# Design review: a minibinder for a Digenea PCI domain-containing protein

This site on a PCI domain-containing protein from Digenea presents two kinds of chemistry to one small binder. A long helix exposes a stripe of hydrophobic side chains, while acidic residues line its edge and cluster near one end. A binder has to cover the nonpolar surface while leaving those carboxylates either solvated or paired.

The target, which may be a single domain of the protein: MSADRLESYLNQLQTDNPNVLIETLIAATEAPGLFVFGEFLDHPCVQNLLHGPHAAFADLLNLFCYGSFETYSAEPTKYPQLSSAQMRKLKQLSIIDEAHSRKLIPYESLFKKLGVESSRELEDLIIELFYLDALTGKLDQQRALLEVDSAIGRDVRIEQIPELNATMNTWLDRVESILTHIANEVKLANDRRFEMQLHKKRVQEAASSVKEALRGQLSKTEPDTPRMDIDDHMVHPDLLPDGRGIPTRPSLDCPGGDKDGRNRLGVFKGLRKGAKQ

The starting minibinder, 67 residues long: PSLRERLIRVLERLDPYADPANRREGRRIIRRLRDPDITPRRIIRLGMRVYALVARVFRDMARRAGQ

Modelled complex:
Amino acid sequence: MSADRLESYLNQLQTDNPNVLIETLIAATEAPGLFVFGEFLDHPCVQNLLHGPHAAFADLLNLFCYGSFETYSAEPTKYPQLSSAQMRKLKQLSIIDEAHSRKLIPYESLFKKLGVESSRELEDLIIELFYLDALTGKLDQQRALLEVDSAIGRDVRIEQIPELNATMNTWLDRVESILTHIANEVKLANDRRFEMQLHKKRVQEAASSVKEALRGQLSKTEPDTPRMDIDDHMVHPDLLPDGRGIPTRPSLDCPGGDKDGRNRLGVFKGLRKGAKQ
Amino acid sequence: PSLRERLIRVLERLDPYADPANRREGRRIIRRLRDPDITPRRIIRLGMRVYALVARVFRDMARRAGQ
């Protein structure tokens, strides 16, 4: 959103007409949702304007790029007269600065820094910043605090860019390390889940083999009763015959139902733990 | 690798862990970082947005792990 607006204003600077340049700069400093102005200061046509009879706008642009309401209040005669919209923007830029310094900001601190006299006026500025997604956080009216989650970035001086670049590269080293660690932990967890699924399938296959062997024995020992269902029971109780426990622990007093030794009860052809690391 | 390329790579690696809203923000930032006319000033500004996004996603991951 603000990037599209920024680009629109930057396109209007493609002129040598100082009136259009000035009108564009004033409109940008008044525009809701636009909080970065460094590209205007860097623009060649604006630089030409600022080296001529309109040098006071250099101070104005520096104020909106890097300054605060305190900066303005210290030397108000240094700057062109600010419109009410420009003044509102400057106070909001000052809130953004404070939001980068502190997570919990007392209203009292902001009253002093912004020259604001009422909580209602202060909260109106902050609520607009929330609406514009320039600031995220909460107002704690009971404790008169602004709690900050995040804030947009303001302009940085060109001279600071190499230092900030180095700082960000250092921070990225740590982030990349964390992401690698997380990816390894996810992989280990998935590997464990996969091994558990394989184990469950082996247990299920072994249980099916036991059921099959028992079905064969049961058919041989049921002389005349047609075997209508063996299966409706397979789901319930744990043990094979007794309903209450068919698949629990076959090692537990399985009565004999033996047969020739090819099949071991151990049920089935014993599957051993096959997987290996 | 340039700061711009590193930021894009981190956002791509972060994407699977982010909720849909944070994913959209990350992809939006990637598109802007890929602008061939991007300036160093814009790269730094977008990097600050990446910092906030990474912190948010890591915080959300920690909360989910605590559940």
């Amino acid at each position: 959103m603000s990037a599209d607006r920024l680009e629109s204003y930057l396109n209007q600077l493609q002129t040598d007409n100082p009136n259009v340049l000035i009108e564009t700069l004033i409109a940008a400093t008044e525009a809701p949702g636009l909080f970065v102005f460094g590209e205007f200061l860097d623009h060649p046509c604006v630089q030409n304007l600022l080296h001529g009879p309109h040098a006071a706008f250099a101070d104005l642009l520096n104020l909106f790029c890097y300054g605060s309401f305190e900066t303005y209040s210290a030397e108000p005669t240094k700057y062109p007269q600010l419109s009410s919209a420009q003044m509102r923007k400057l106070k909001q830029l000052s809130i953004i600065d404070e939001a980068h310094s502190r997570k919990l900001i007392p209203y009292e601190s902001l009253f002093k820094k912004l020259g604001v006299e009422s909580s209602r006026e202060l909260e109106d500025l902050i609520i607009e910043l929330f609406y514009l997604d320039a600031l995220t956080g909460k107002l704690d009216q009971q404790r008169a605090l602004l709690e900050v989650d995040s804030a947009i970035g303001r302009d940085v001086r060109i001279e600071q860019i190499p230092e900030l670049n180095a700082t960000m590269n250092t921070w990225l080293d740590r982030v990349e390390s964390i992401l690698t660690h997380i990816a390894n932990e996810v992989k280990l967890a998935n590997d464990r889940r996969f091994e558990m699924q394989l184990h469950k399938k082996r247990v299920q296959e072994a249980a099916s083999s036991v059921k099959e062997a028992l079905r064969g024995q049961l058919s041989k020992t049921e002389p005349d009763t047609p075997r209508m269902d063996i299966d409706d029971h397979m789901v319930h109780p744990d043990l094979l015959p007794d309903g209450r426990g068919i698949p629990t622990r076959p090692s537990l007093d399985c009565p004999g139902g033996d047969k020739d030794g090819r099949n071991r009860l151990g049920v089935f052809k014993g599957l051993r733990k096959g997987a290996k690391q | 690798p340039s700061l711009r390329e590193r930021l894009i790579r981190v956002l791509e690696r972060l994407d699977p862990y982010a909720d849909p809203a944070n994913r959209r923000e990350g992809r939006r930032i990637i598109r802007r970082l890929r602008d061939p006319d991007i300036t160093p000033r814009r790269i730094i500004r977008l990097g600050m947005r990446v910092y906030a996004l990474v912190a948010r996603v890591f915080r959300d991951m920690a909360r989910r792990a605590g559940q």

All structures and binding effects described here are computed, and would need experiments to confirm them.

In the starting model, binder helices 1 and 3 cover the stripe from target I161 to I182. Binder R41, R42 and R45 face an acidic patch formed by target E7, E39 and D42. Each candidate is made from the working design, the best so far, and compared with it.

## The far end of the stripe and helix 2

The first candidate combines Y17F in helix 1 with M61S in helix 3, and is predicted to leave binding about the same. Phenylalanine rests against target L179 and I182 just as tyrosine does, so these contacts do not seem to need the hydroxyl. Serine gives up the methionine's contact with target I182, perhaps at little cost because the ring still covers that residue. Neither mutation is kept.

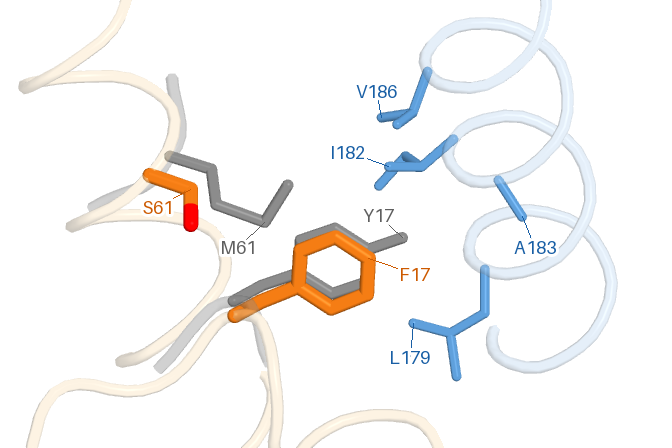
Y17F and M61S near target L179, I182, A183 and V186, with old side chains in gray, new ones in orange and target residues in blue. Only one of the repeated predictions is pictured each time, with dashes for its possible hydrogen bonds; the text counts only contacts that most of the models share.

G26A, in helix 2, is level with the working design by the score. Alanine generally suits a helix better than glycine, but neither makes a lasting contact with the target here. The glycine stays.

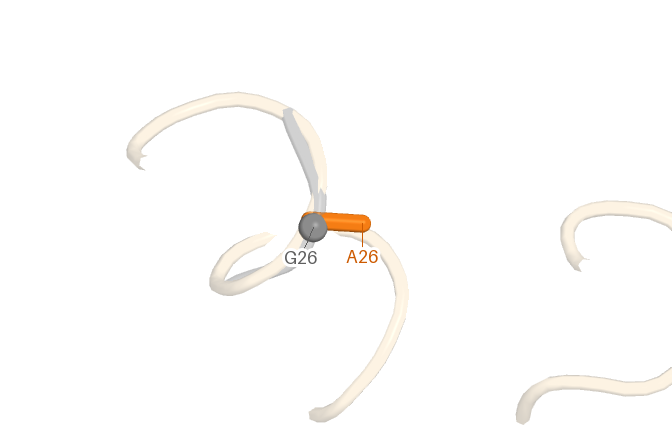
G26A, with the old binder overlaid on the new pose and no target residue close enough to draw.

R13N, in helix 1, is expected to have little effect on affinity. Arginine lies along target L179 and hydrogen-bonds to T180, whereas the shorter asparagine only grazes L179. Elsewhere, binder I44 gains contact with target N165. The lost hydrogen bond may be worth little in competition with water, and the mutation is not adopted.

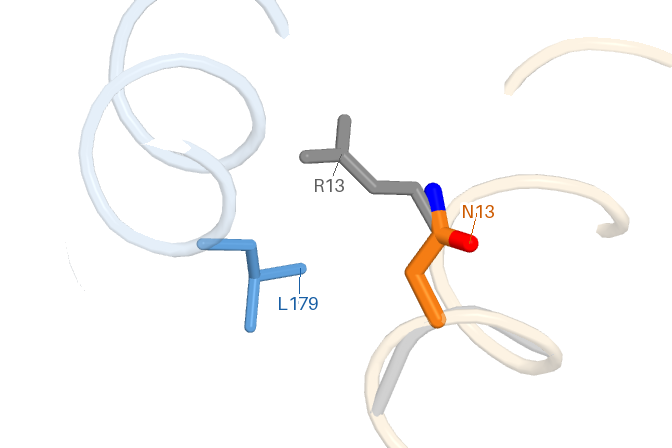
R13N beside target L179, with the old binder overlaid on the new pose.

## The middle of the stripe and the neighboring loop

Pairing L7V in helix 1 with R41N in helix 3 is expected neither to help nor to hurt. Valine still reaches target L172. Asparagine loses the arginine's salt bridge to target D42 and its contact with G38, but keeps a hydrogen bond to the backbone of V156 and rests against that loop residue. The pose shifts, and binder V10 parts from target V175. The salt bridge appears dispensable in this arrangement, but the working design is unchanged.

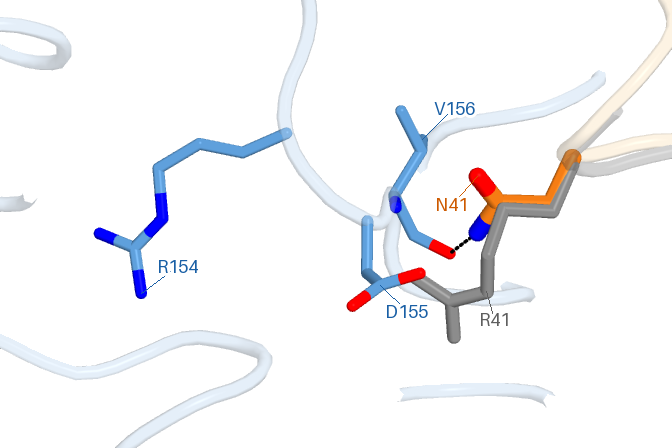
R41N beside target R154, D155 and V156, with the old binder overlaid on the new pose.

With L3M and L7N, both in helix 1, predicted binding is again similar. Methionine keeps the leucine's contacts with target N165 and M168 and adds N169, while asparagine still meets target L172. Binder position 7 thus holds its contact as leucine, valine or asparagine, which suggests a loose fit. Both leucines remain.

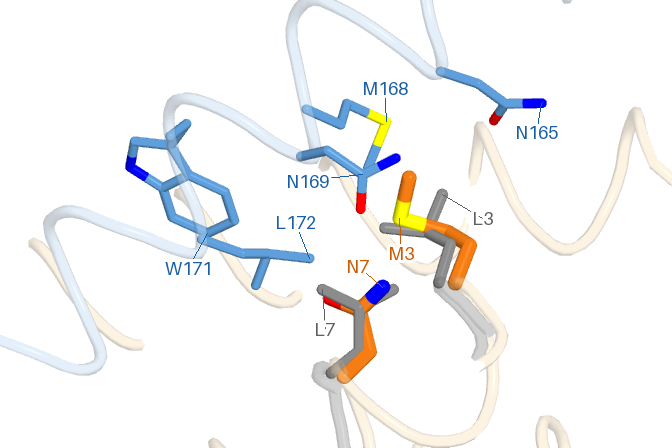
L3M and L7N with target N165, M168, N169, W171 and L172.

Y51V and V54W together, in helix 3, make no clear difference by the score. Valine maintains the tyrosine's contact with target W171. Tryptophan extends the reach of position 54 from target W171 and V175 to I178 and L179, but binder F58 loses those same two partners. One aromatic group seems simply to take over surface from another, and the pair is set aside.

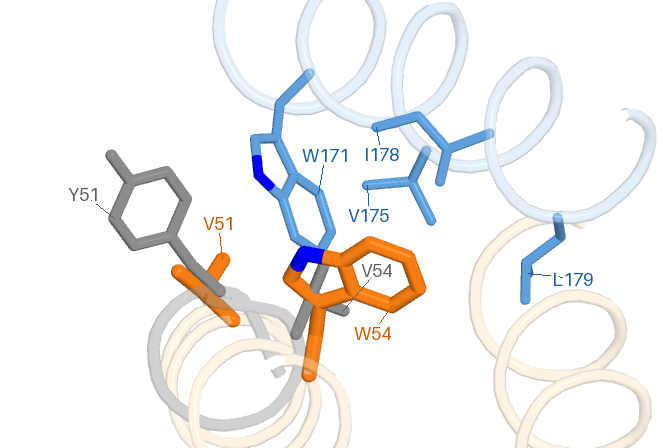
Y51V and V54W against target W171, V175, I178 and L179.

## The edge of the acidic patch

R45K, in helix 3, leaves expected affinity essentially unchanged. Arginine contacts target V36 and forms a salt bridge with E39. Lysine carries the same charge, yet only brushes V36 and makes no such bridge, suggesting that this ion pair contributes little. Arginine is retained.

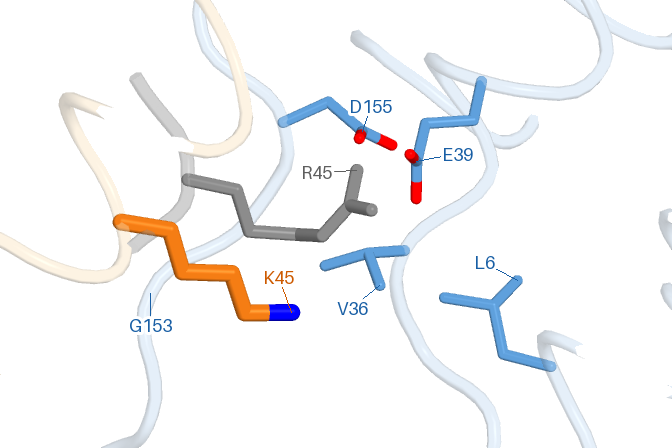
R45K among target L6, V36, E39, G153 and D155.

R45M removes the charge at that position and is also predicted to bind about as well as the working design. Methionine trades target V36 and E39 for V156, while binder R32 gains contact with target A3 and binder I44 with target N165. New packing may offset the lost salt bridge, so a positive charge seems optional here. The mutation is not carried forward.

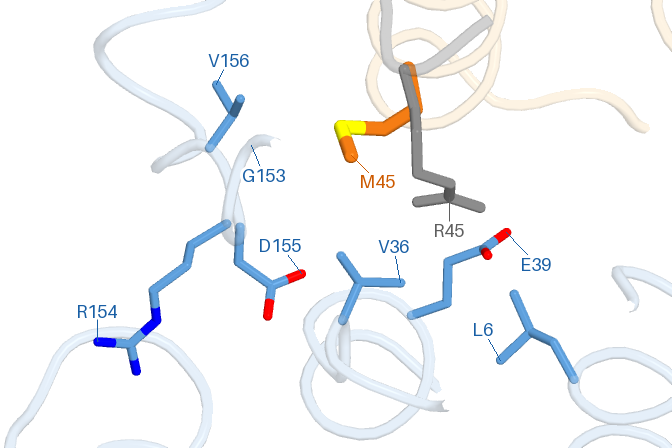
R45M among target L6, V36, E39, G153, R154, D155 and V156.

## Along the stripe and its polar flank

The next candidate, L3Y in helix 1 with F58S in helix 3, is predicted to impair binding. Tyrosine keeps target M168 and exchanges N165 for N169 and L172. Where phenylalanine covers target I178 and L179, serine makes only glancing contact with I178 and I182. Helix 1 also repacks: binder V10 loses target L172 and E176, and target L179 meets binder L14 instead of Y17. Taking a large nonpolar group off the stripe is a plausible cause, although the bulkier tyrosine may share responsibility. Both mutations are dropped.

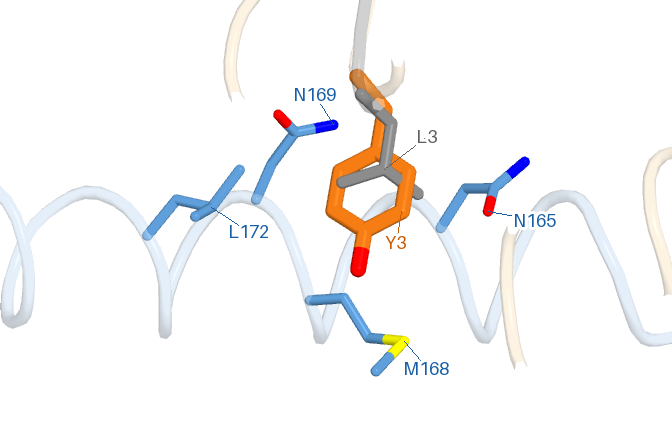
L3Y beside target N165, M168, N169 and L172.

For R6T, in helix 1, the prediction is no real change in binding. Arginine hydrogen-bonds to target N169, bridges to D173 and E176, and lies against L172. Threonine preserves only the L172 contact. Binder R9 and R13 now pair with target E176, which may explain why such an extensive network can go without evident cost. The starting sequence remains the working design.

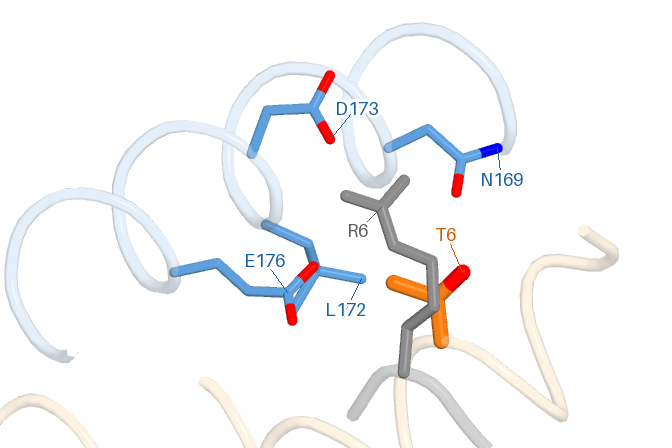
R6T with target N169, L172, D173 and E176.

## The binder loop and the acidic patch

T39R, in the loop before helix 3, is predicted to improve binding. Threonine has no persistent partner on the target, whereas arginine hydrogen-bonds to the backbone of target D42 and lies against D42 and P44. Binder R45 also gains contact with target L6. The benefit probably comes from bringing an unused position into the interface. The acidic surroundings may favor the charge too, though the new arginine shows no salt bridge. This candidate becomes the working design.

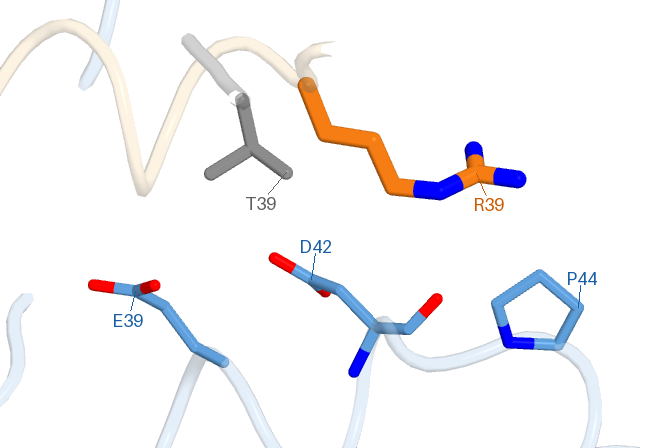
T39R beside target E39, D42 and P44.

V10T in helix 1, combined with R39S in the loop, is superior by the score to that new working design. Threonine keeps the valine's contact with target L172 but not those with V175 and E176. Serine gives up target D42 and P44 and hydrogen-bonds to target E39, a natural partner for a hydroxyl.

Elsewhere, binder I44 gains target N165, and binder D35 comes close to the like-charged target E7. Binder R32 loses contact with target E7, while binder R41 loses a hydrogen bond to the backbone of target G38 and its packing against D42. The serine's bond may help seat the loop, but these mixed changes do not clearly explain the gain, and neither mutation is tested alone. Both enter the working design.

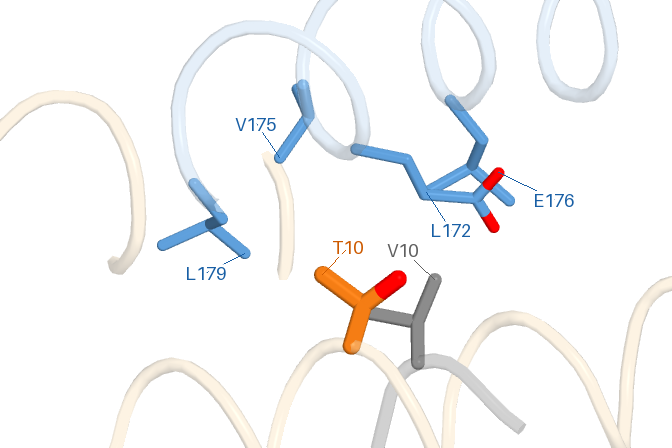
V10T with target L172, V175, E176 and L179.

S39D in the loop and R45E in helix 3 are together expected to reduce affinity. Aspartate loses the serine's hydrogen bond and sits near target D42. Glutamate gives up target V36 and the E39 salt bridge, and although it contacts V156 and bonds to its backbone, it ends up close to target D155.

The pose shifts: binder R32 pairs with target E39, binder R41 moves from target G38 to I158 and I161, binder P40 leaves target I161, and binder D35 moves away from target E7. Charge repulsion is the likely problem, since neutral side chains are tolerated at both mutated positions, but the share of each cannot be separated. Neither is kept.

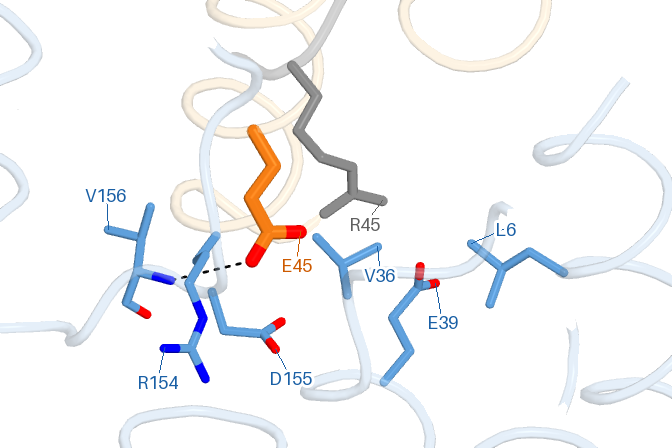
R45E among target L6, V36, E39, R154, D155 and V156, with the old binder overlaid on the new pose.

Combining R32G in helix 2 with R42I in helix 3 is expected to hurt binding. In the working design, binder R32 forms a salt bridge with target D4, and binder R42 both lies against and pairs with target E7. Glycine makes no stable contact, and isoleucine only skims target E39. As the pose shifts, binder R45 gains a bridge to target D155, but binder S39 loses target E39 and binder I44 loses target N165. One or both arginines may hold this end in place, and glycine could also loosen helix 2. The working design stands.

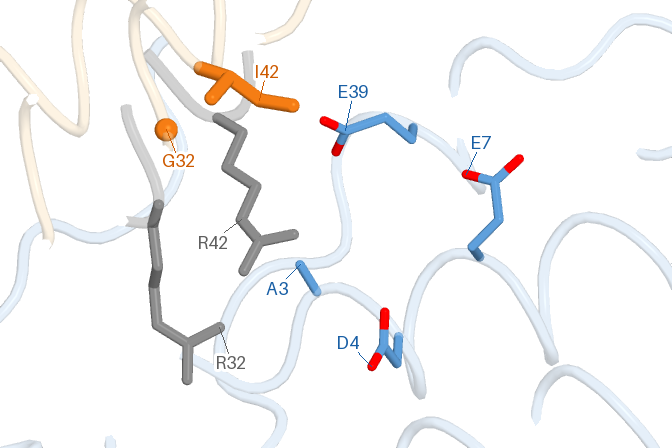
R32G and R42I near target A3, D4, E7 and E39, with the old binder overlaid on the new pose.

## The whole interface

The best design overall carries V10T and T39S relative to the start: PSLRERLIRTLERLDPYADPANRREGRRIIRRLRDPDISPRRIIRLGMRVYALVARVFRDMARRAGQ

It is predicted to bind better than the starting design, and its interface is modelled with confidence.

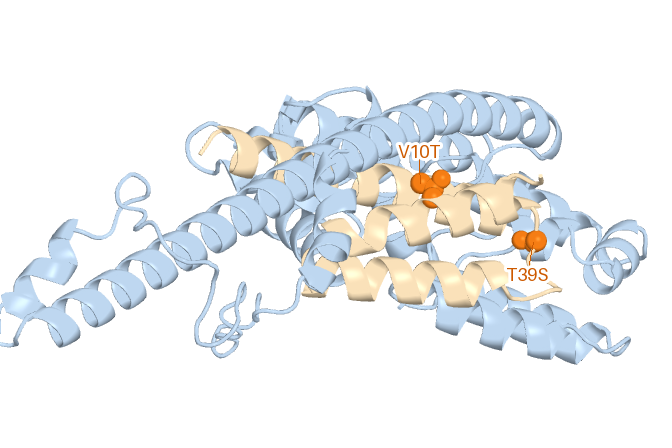
The final complex, with the target in pale blue, the binder in pale orange and the side chains that differ from the start as orange spheres.

The predictions favor broad nonpolar coverage of the stripe. Binder L3, I44 and M48 gather around target M168, and binder V50, Y51 and V54 around target W171. Farther along, binder F58 spans target V175, I178, L179 and I182, with binder Y17 alongside. A large hydrophobic residue at position 58 is the safer choice, though the evidence comes from a paired mutation that also enlarges position 3. Binder positions 6, 7, 13 and 61 accept smaller or polar residues with little predicted change.

At the acidic patch, the predictions favor a hydrogen-bond donor that reaches the target from binder position 39: arginine, or better still serine together with threonine at position 10. They also favor keeping binder R32 and R42 opposite target D4 and E7, whereas positions 41 and 45 each tolerate a neutral replacement. The combinations to avoid are acidic residues at 39 and 45, the joint loss of R32 and R42, and L3Y with F58S.